Scientist: The target is Mu-like prophage protein gp37 from Enterobacterales: MITTIEDALCLRLHEGLGLMVSDVVSWDVMTDDLAVILGRLPGAFVTFTGITSSVAHDTRRTRYKVSGRFGVYVADYNLRENEAIRHGGVRLDEPGCYRMVRAVRRLLSGQDLGLNIGCLQPATVRPVTNRVFSEQAVAMYECLFDTTWYEDTLPNRSWPVPPDSDDLPDMDFVRWQGRMDAPVPPHHSTHGAFSIDGEVVAQDIVNHQKTTETSDD

The starting nanobody, numbered sequentially along its chain, is: QVQLVESGGGMVQPGGSLRLSCAASGFTFSSYWMSWVRRAPGKGPEWVSTIGRNGNVTSYADSVKGRFTISRDNAKNTLYLQMNSLKPEDTALYYCTADGNIYNRGLGPGYDYWGQGTQVTVSS

The two are predicted to dock like this:
């Protein structure tokens, strides 16, 4: 879900901002490589900032409502006409960034991005300071947005079962060879060979092949 | 060493179908947005379609919407383009591209890796 929301944010901003920005990037602003940001100005940068809460949706705790926070960072050169900018004295409240902040909040507030999530709630906006940005006369603002989605739990002390389709998230446990439980009752392959109520290991293999059959070679 | 290798091009009649494939190696495939870009004879490069990192987010040029379908398989490090109802104007060299960002309006900065292309020819 996190990657899907980030990618949908990037696509929405790319389509909506048009030529206001030269680039929209899914980027972790917690990285040390800030030089990449400088090569993409004016720019918008999208990152997941964290899960703020997970609350049981029901009394059996089979599903949790997750509240997640996403940051949209807008940056541009501070294009002031005074001599302070030329000599490295930089203000971070650049008027071009205010236009980008307004546009981002206009495009995203109240949107579900065509996903099964809560509509985006605009949160705080704040300037972001950095030594490299100050030296390069760059202004950056953080625009936070909150949303919600649901996550299902496994039964207590159980392991994932192989999913029926390759597009399901639990396929990752198959791909990375995690521990899995046997699927619910045996399919055709050796069913008549097992006596009455044993689990059939071969079902895991057939179920995976069923979800990937033919199209990939 | 990064490689993107396209395949599945060929000659087809108008209204026909082709499926392009792009095998990727030398980078973390699931961390990149993937795109198809085409170059028609005597024309500049044209963006065709883009797909997000897990395949759940897609975008298409207006000229191909409803006819082309982009997909990816991160377990096989492979990008696909299903092309249906092909027209003579779809004749081009089709490139697979990988990008750490999603803004690709042209063929300038922002495409990190490129394949060699596969030729698609639509003619009667």
């Amino acid at each position: 879900m996190i990657t899907t929301i980030e990618d949908a944010l990037c696509l929405r901003l790319h389509e909506g901002l048009g030529l206001m920005v030269s680039d929209v990037v899914s980027w972790d602003v917690m990285t040390d490589d800030l030089a990449v940001i400088l090569g993409r100005l004016p720019g918008a940068f999208v990152t997941f900032t964290g899960i703020t809460s997970s609350v049981a949706h029901d009394t059996r705790r089979t599903r949790y409502k997750v509240s997640g926070r996403f940051g949209v960072y807008v940056a541009d050169y501070n294009l002031r006409e005074n001599e302070a900018i030329r000599h490295g004295g930089v203000r971070l409240d650049e008027p071009g960034c205010y236009r980008m902040v307004r546009a981002v909040r206009r495009l995203l507030s109240g949107q579900d991005l065509g996903l099964n999530i809560g509509c985006l709630q605009p949160a705080t906006v704040r300037p972001v300071t950095n030594r490299v940005f100050s030296e390069q006369a760059v202004a950056m603002y953080e625009c936070l947005f909150d949303t919600t989605w649901y996550e299902d739990t496994l039964p207590n002390r159980s392991w994932p079962v192989p999913p029926d389709s390759d597009d399901l998230p639990d396929m990752d446990f198959v791909r990375w060879q995690g521990r899995m439980d046997a699927p619910v009752p045996p399919h055709h392959s050796t069913h008549g060979a097992f006596s009455i109520d044993g689990e059939v290991v071969a079902q895991d293999i057939v179920n995976h092949q069923k979800t990937t059959e033919t199209s990939d070679d | 060493q990064v490689q993107l290798v396209e395949s599945g091009g060929g000659m087809v009649q108008p209204g026909g179908s082709l499926r392009l494939s792009c095998a990727a190696s030398g980078f973390t495939f699931s961390s990149y947005w993937m795109s198809w870009v085409r170059r028609a004879p005597g024309k500049g490069p044209e963006w065709v379609s883009t797909i997000g990192r897990n395949g759940n987010v897609t975008s298409y040029a207006d000229s191909v919407k409803g006819r082309f379908t982009i997909s990816r398989d991160n377990a096989k490090n492979t990008l696909y383009l299903q092309m249906n109802s092909l027209k003579p104007e779809d004749t081009a060299l089709y490139y697979c591209t990988a990008d750490g960002n999603i803004y690709n309006r042209g063929l300038g900065p922002g495409y990190d890796y490129w394949g060699q292309g596969t030729q698609v020819t639509v003619s009667s």

Colleague: All structures and outcomes here are computed, not measured, so real binding may differ.

Scientist: The first step changes the binder's Asn54 to Thr in CDR2 and Ile102 to Leu in CDR3. Asn54 hydrogen-bonds to target Thr4, while Ile102 touches target Cys10, Leu11 and His14 and pairs backbones with Val24. Will the target be bound less tightly?

Colleague: No, more tightly, by prediction, so this becomes the baseline. Thr54 keeps the hydrogen bond and rests against target Thr3 and Thr4. The binder shifts, Leu102 meets target Cys10 and Val25, and binder Asn101 loses its bond to target Asp23. Threonine's methyl group may improve the fit, but either mutation could be responsible.

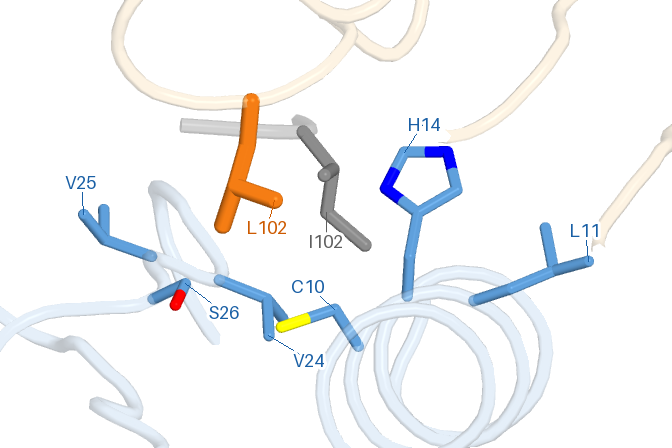
Ile102 to Leu, with the old side chain gray, the new one orange, and target residues, including Cys10 and Val25, blue. In every panel, a dashed line is a polar contact in that particular model; only those that persist from model to model count as bonds in the text.

Scientist: Next come Leu102 to Ile and, also in CDR3, Arg105 to Phe. The leucine touches target Cys10 and Val25, the arginine His14. Is this version a better binder?

Colleague: No, they're predicted to be on par, and the baseline stays. Ile102 lies against target Asp23 and Arg40, and Phe105 against Leu11 and His14. Either hydrophobic isomer seems acceptable at 102.

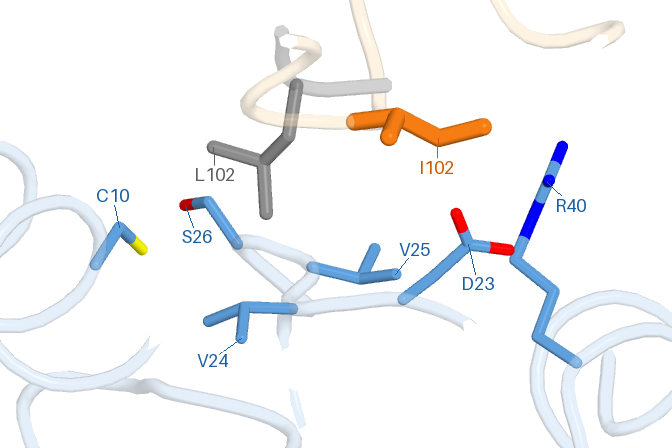
Leu102 to Ile, with target Cys10, Asp23, Val25 and Arg40.

Scientist: Ser59 in CDR2 touches target Leu11 and hydrogen-bonds to Glu15. Following Ser59 to Tyr, plus Leu102 to Tyr at the contact with target Cys10 and Val25, how does binding compare?

Colleague: It is computed to be far worse than the baseline's. No reliable arrangement of the complex emerges, so crowding by the two rings is only a guess.

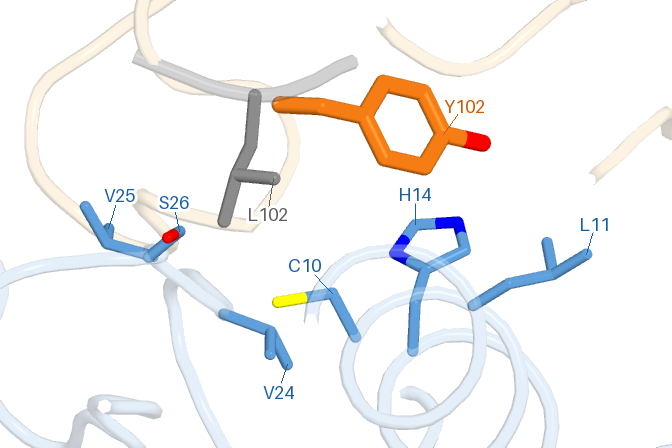
Leu102 to Tyr, overlaid on the earlier design's pose, near target Cys10, Val24 and Val25.

Scientist: Arg53 in CDR2 forms salt bridges with target Glu6 and Asp7, hydrogen-bonds to Ser26 and touches Thr3. Tyr103 in CDR3 leans on target Leu11 and His14. What would you expect from Arg53 to Met with Tyr103 to Met?

Colleague: Expect much weaker binding. The binder cannot be placed with confidence. Methionine has no charge to pair with the acidic helix, a plausible cost, though losing the aromatic ring may also matter.

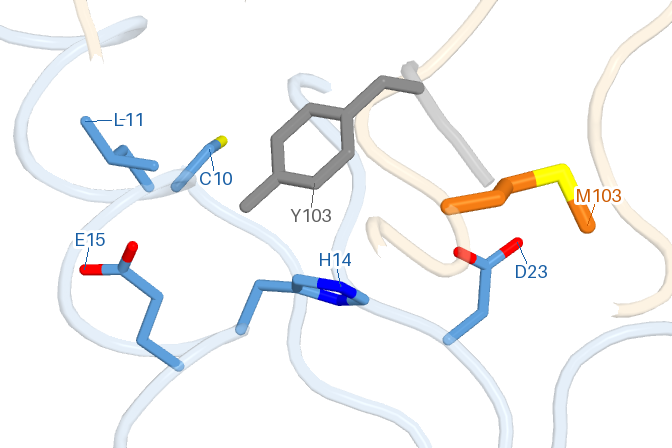
Tyr103 to Met, with target Leu11, His14 and Glu15.

Scientist: Ser30 in CDR1 has no stable contact, and Asn56 in CDR2 hydrogen-bonds to target Thr4. Will binding be less tight after Ser30 to Asp and Asn56 to Asp?

Colleague: No, about equally tight in the prediction, and neither is kept. Asp30 finds no steady partner, while Asp56 preserves the bond to target Thr4, probably because it resembles asparagine in shape and also accepts hydrogen bonds.

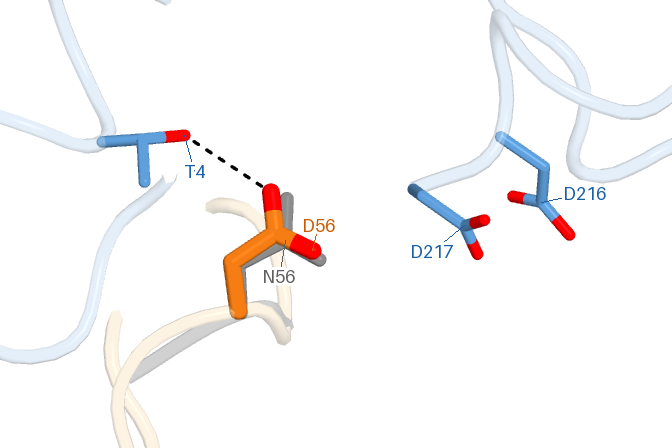
Asn56 to Asp, with target Thr4, Asp216 and Asp217.

Scientist: Now take Arg53 to Lys and Arg105 to Met. The first arginine bridges target Glu6 and Asp7, and the second touches His14. Does this make a better binder?

Colleague: No, a far poorer one, as modelled. The binder shifts, and Met105 touches target Leu11 and His14. Lys53 stays against target Thr3 and Asp7 but lacks the salt bridges and the Ser26 bond. Positive charge alone appears insufficient: arginine's broad guanidinium group can engage several partners at once.

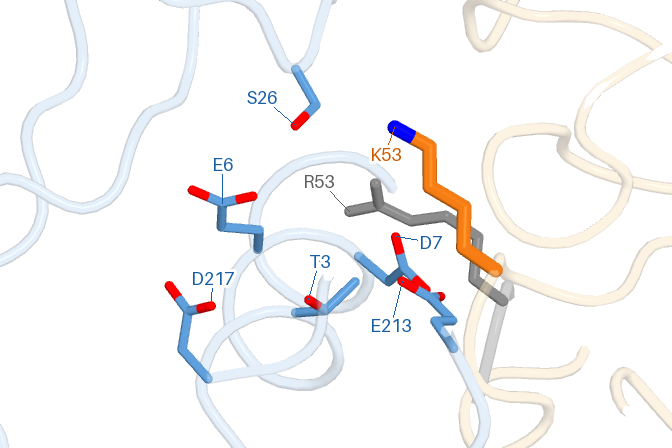
Arg53 to Lys, with target Thr3, Glu6, Asp7 and Ser26.

Scientist: How does binding compare when Arg53 to Lys, at that same acidic patch, comes with Leu102 to Asp, where leucine touches target Cys10 and Val25?

Colleague: It is predicted to be far worse than the baseline's, with no dependable placement. Beyond the arginine's loss, putting a carboxylate against a nonpolar surface would probably be costly.

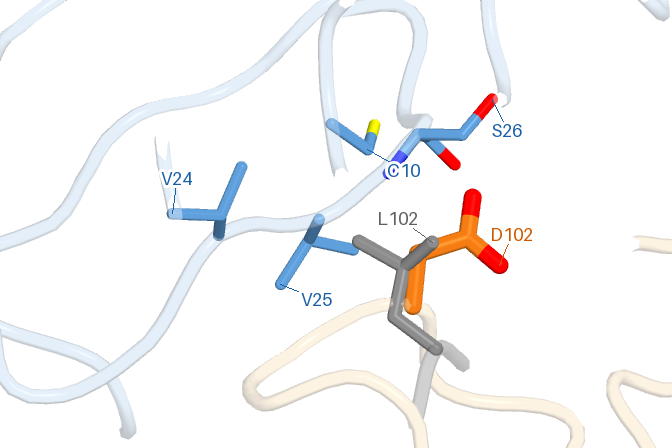
Leu102 to Asp, overlaid on the earlier design's pose, near target Cys10 and Val25.

Scientist: What would you expect from Asp99 to Ala and Gly108 to Glu? Neither CDR3 residue touches the target consistently.

Colleague: Expect stronger binding, probably, and both enter the baseline. Neither new residue makes a steady contact, but elsewhere binder Trp33 reaches target Leu11, Thr54's backbone bonds to target Asp7, and Asn101 regains target Asp23. Arg105 leaves target His14. The loop may settle differently, although the contacts don't reveal which mutation matters.

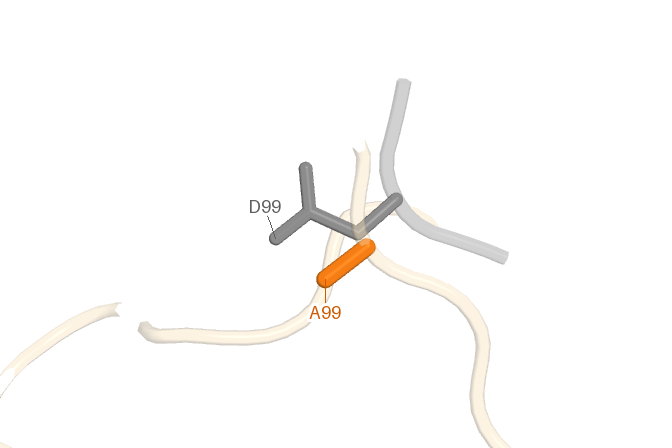
Asp99 to Ala, with no target residue near enough to draw.

Scientist: Binder Leu102 now touches target Cys10, Leu11 and His14 and pairs backbones with Val24, while Ser59 still bonds to target Glu15. Will the target be held less tightly after Ser59 to Lys and Leu102 to Val?

Colleague: Yes, less tightly, by prediction. Lys59 gains a salt bridge to target Glu15, but Val102 touches only target Cys10 and Val25. Trp33 loses target Cys10 and Leu11, and Thr54 its bond to target Asp7. Valine may be too short here, and a new salt bridge need not offset lost packing.

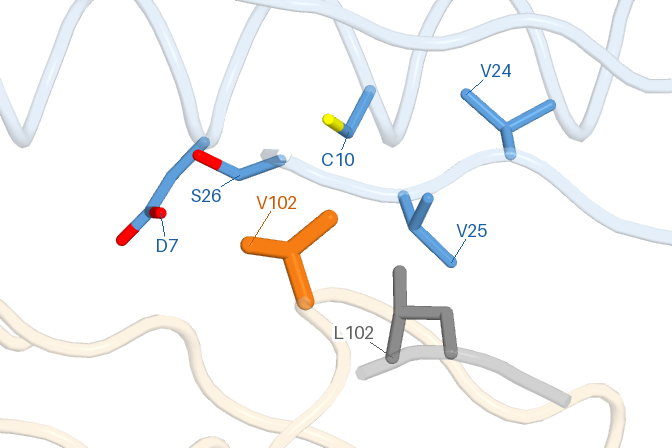
Leu102 to Val, with the old binder overlaid on the new pose, near target Cys10 and Val25.

Scientist: Binder Asn56 bonds to target Thr4, and Asn101 in CDR3 bonds to target Asp23 and touches Val25. Is the version with Asn56 to Gln and Asn101 to Gln better?

Colleague: Yes, it's the better binder as computed, and becomes the baseline. Gln56 touches target Thr4 without the hydrogen bond. Gln101 keeps its partners and adds a bond to target Arg40, while Arg105 bonds to the backbone of target Met20. Glutamine's extra length plausibly lets 101 span both charged residues, though its effect isn't isolated.

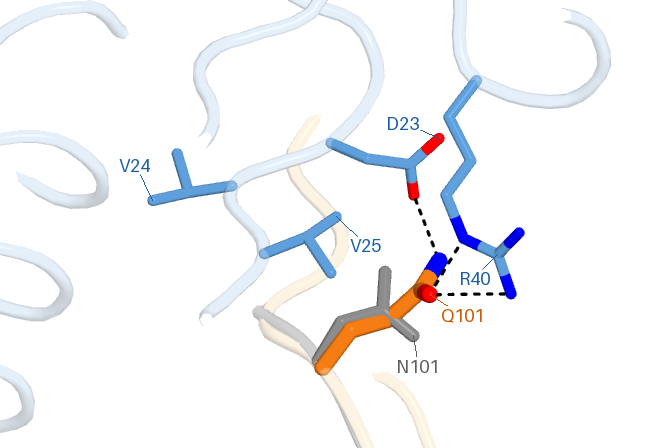
Asn101 to Gln, with target Asp23, Val25 and Arg40.

Scientist: In this baseline, CDR3's Asn104 hydrogen-bonds to target His14, Gly18 and Ser22, and Arg105 to the backbone of target Leu19 and Met20. Following Asn104 to Gly and Arg105 to Gly, how does the binder compare?

Colleague: It is predicted to bind worse. Gly104 makes backbone bonds to target His14, Ser22 and Asp23, but Gly105 only grazes the surface. Binder Gly106 and Leu107 pick up target His14 and Glu15 respectively, apparently too little to repay the missing side chains and a floppier loop.

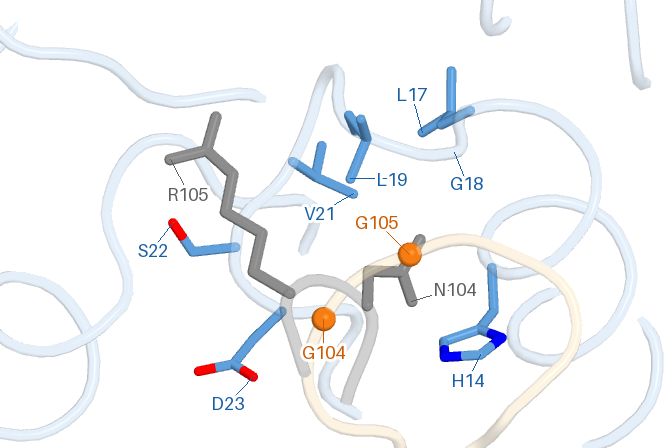
Asn104 to Gly and Arg105 to Gly, with target His14, Gly18, Leu19 and Ser22.

Scientist: What would you expect from Gln56 to Leu and Asn104 to Tyr? The glutamine touches target Thr4, and the asparagine sits among target His14, Gly18, Val21 and Ser22.

Colleague: Expect roughly unchanged binding, so the baseline stands. Leu56 still touches target Thr4. Tyr104 lies against target Cys10, Leu11 and His14 and pairs backbones with Val24, while Gln101 loses target Arg40 and Arg105 its bond to target Leu19. New packing may balance the lost polar contacts.

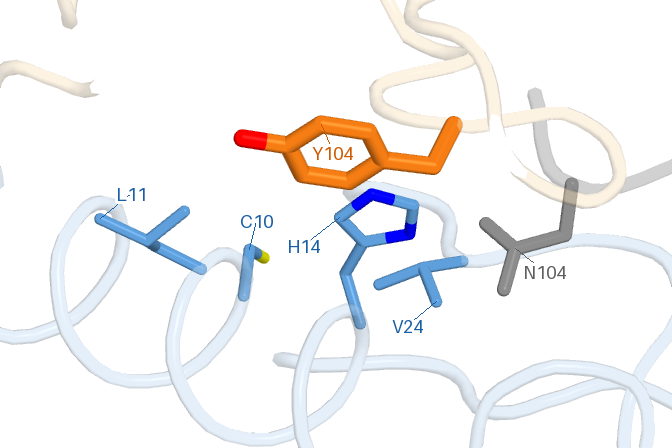
Asn104 to Tyr, with the old binder overlaid on the new pose, near target Cys10, Leu11, His14 and Val24.

Scientist: Arg53 pairs with target Glu6 and Asp7, and Gln101 with target Asp23 and Arg40. Will binding be less tight after Arg53 to Asn and Gln101 to Tyr?

Colleague: Yes, far less tight, the prediction says, and the complex is too uncertain to read contacts from. Short, neutral asparagine cannot form the salt bridges, and tyrosine may fit poorly where glutamine sits.

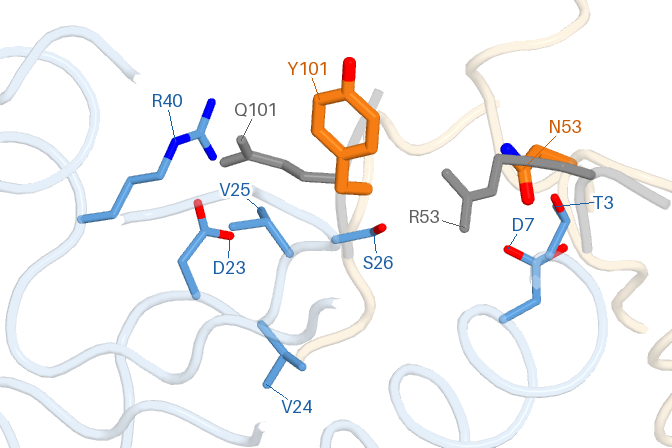
Gln101 to Tyr and Arg53 to Asn, with target Asp7, Asp23, Ser26 and Arg40.

Scientist: Consider Arg53 to His, again at those salt bridges, with Leu102 to Arg, where leucine meets target Cys10, Leu11 and His14. Is that a better binder?

Colleague: No, it's modelled as far poorer. In a shifted pose, His53 hydrogen-bonds to target Asp7 without salt bridges. Arg102 pairs with target Asp23 but approaches the like-charged Arg40. Binder Tyr103 gains target Leu11 and His14, while Trp33 loses target Cys10 and Leu11. Lost charge pairing and new repulsion may both contribute.

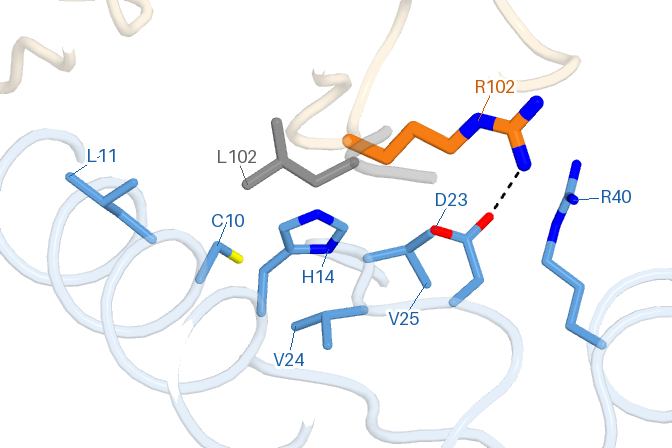
Leu102 to Arg, with target Cys10, Asp23, Val25 and Arg40.

Scientist: Ser59 bonds to target Glu15, and Asn104 to target His14, Gly18 and Ser22. Following Ser59 to Met and Asn104 to His, how does the binder compare?

Colleague: It is computed to bind far worse. Met59 touches target Leu11 and Glu15 with no hydrogen bond, and His104 merely brushes target His14, Ser22 and Asp23. Gln101 also loses target Arg40, and Trp33 target Leu11. Unlike tyrosine, histidine seems to find nothing to replace asparagine's bonds.

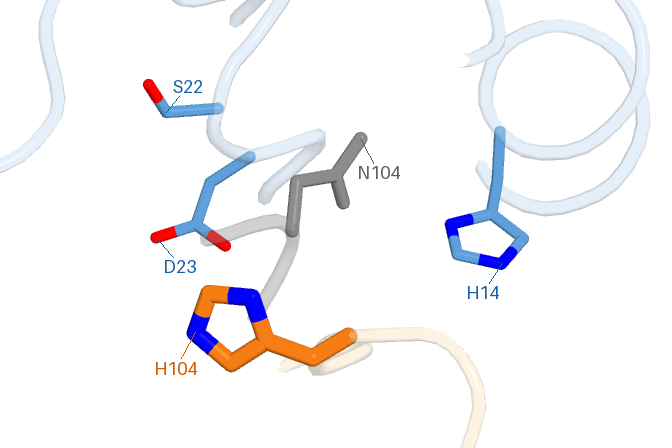
Asn104 to His, with the old binder overlaid on the new pose, near target His14, Ser22 and Asp23.

Scientist: Trp33 in CDR1 covers target Asp7, Cys10 and Leu11, and Asn104 holds target His14 and the following loop. What would you expect from Trp33 to Lys with Asn104 to Trp?

Colleague: Expect much weaker binding. Lys33 has no lasting contact, the binder shifts, and Trp104 lands on target Asp7, Cys10, Leu11 and His14. Binder Thr54, Gln101 and Leu102 all lose some contact. A ring supplied from CDR3 apparently cannot replace both original residues.

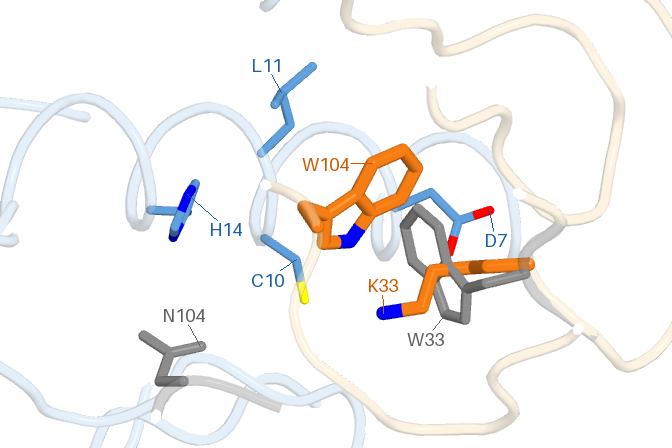
Asn104 to Trp and Trp33 to Lys, with the old binder overlaid on the new pose, near target Asp7, Cys10, Leu11 and His14.

Scientist: Which design ranks highest overall?

Colleague: The one carrying Asn54 to Thr, Asn56 to Gln, Asp99 to Ala, Asn101 to Gln, Ile102 to Leu and Gly108 to Glu. It is predicted to bind far better than the start, with a confidently modelled interface. Its sequence is: QVQLVESGGGMVQPGGSLRLSCAASGFTFSSYWMSWVRRAPGKGPEWVSTIGRTGQVTSYADSVKGRFTISRDNAKNTLYLQMNSLKPEDTALYYCTAAGQLYNRGLEPGYDYWGQGTQVTVSS

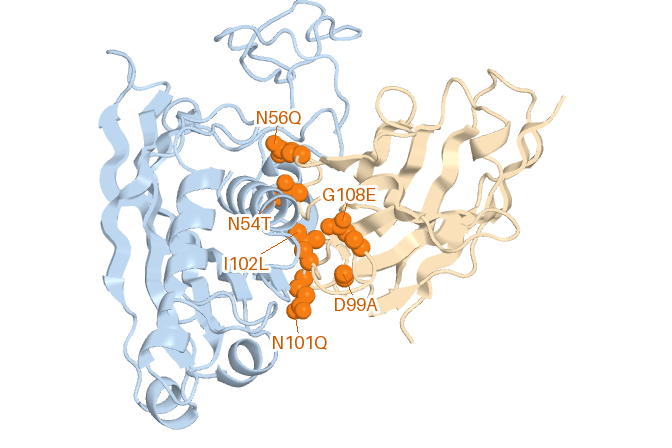
The whole final complex, with the target pale blue, the binder pale orange and side chains that differ from the start as orange spheres.

Scientist: So what does this target want from a binder?

Colleague: The mutations come in pairs, so individual roles are inferred. The predictions favor arginine at binder position 53, facing target Glu6 and Asp7, and hydrophobic cover for target Cys10 and Leu11 from binder Trp33, Val57 and Leu102. Around these they favor hydrogen bonding: Thr54 to target Thr4, Ser59 to target Glu15, Gln101 to target Asp23 and Arg40, and Asn104 and Arg105 to the target's loop backbone. Binder position 56 is permissive, tyrosine can serve at 104, and Ala99 with Glu108 seems to help indirectly.

They disfavor replacing the binder's Arg53, even with lysine, enlarging Ser59, putting a charged, aromatic or shorter residue at 102, trading Trp33 for lysine, or stripping the side chains from 104 and 105.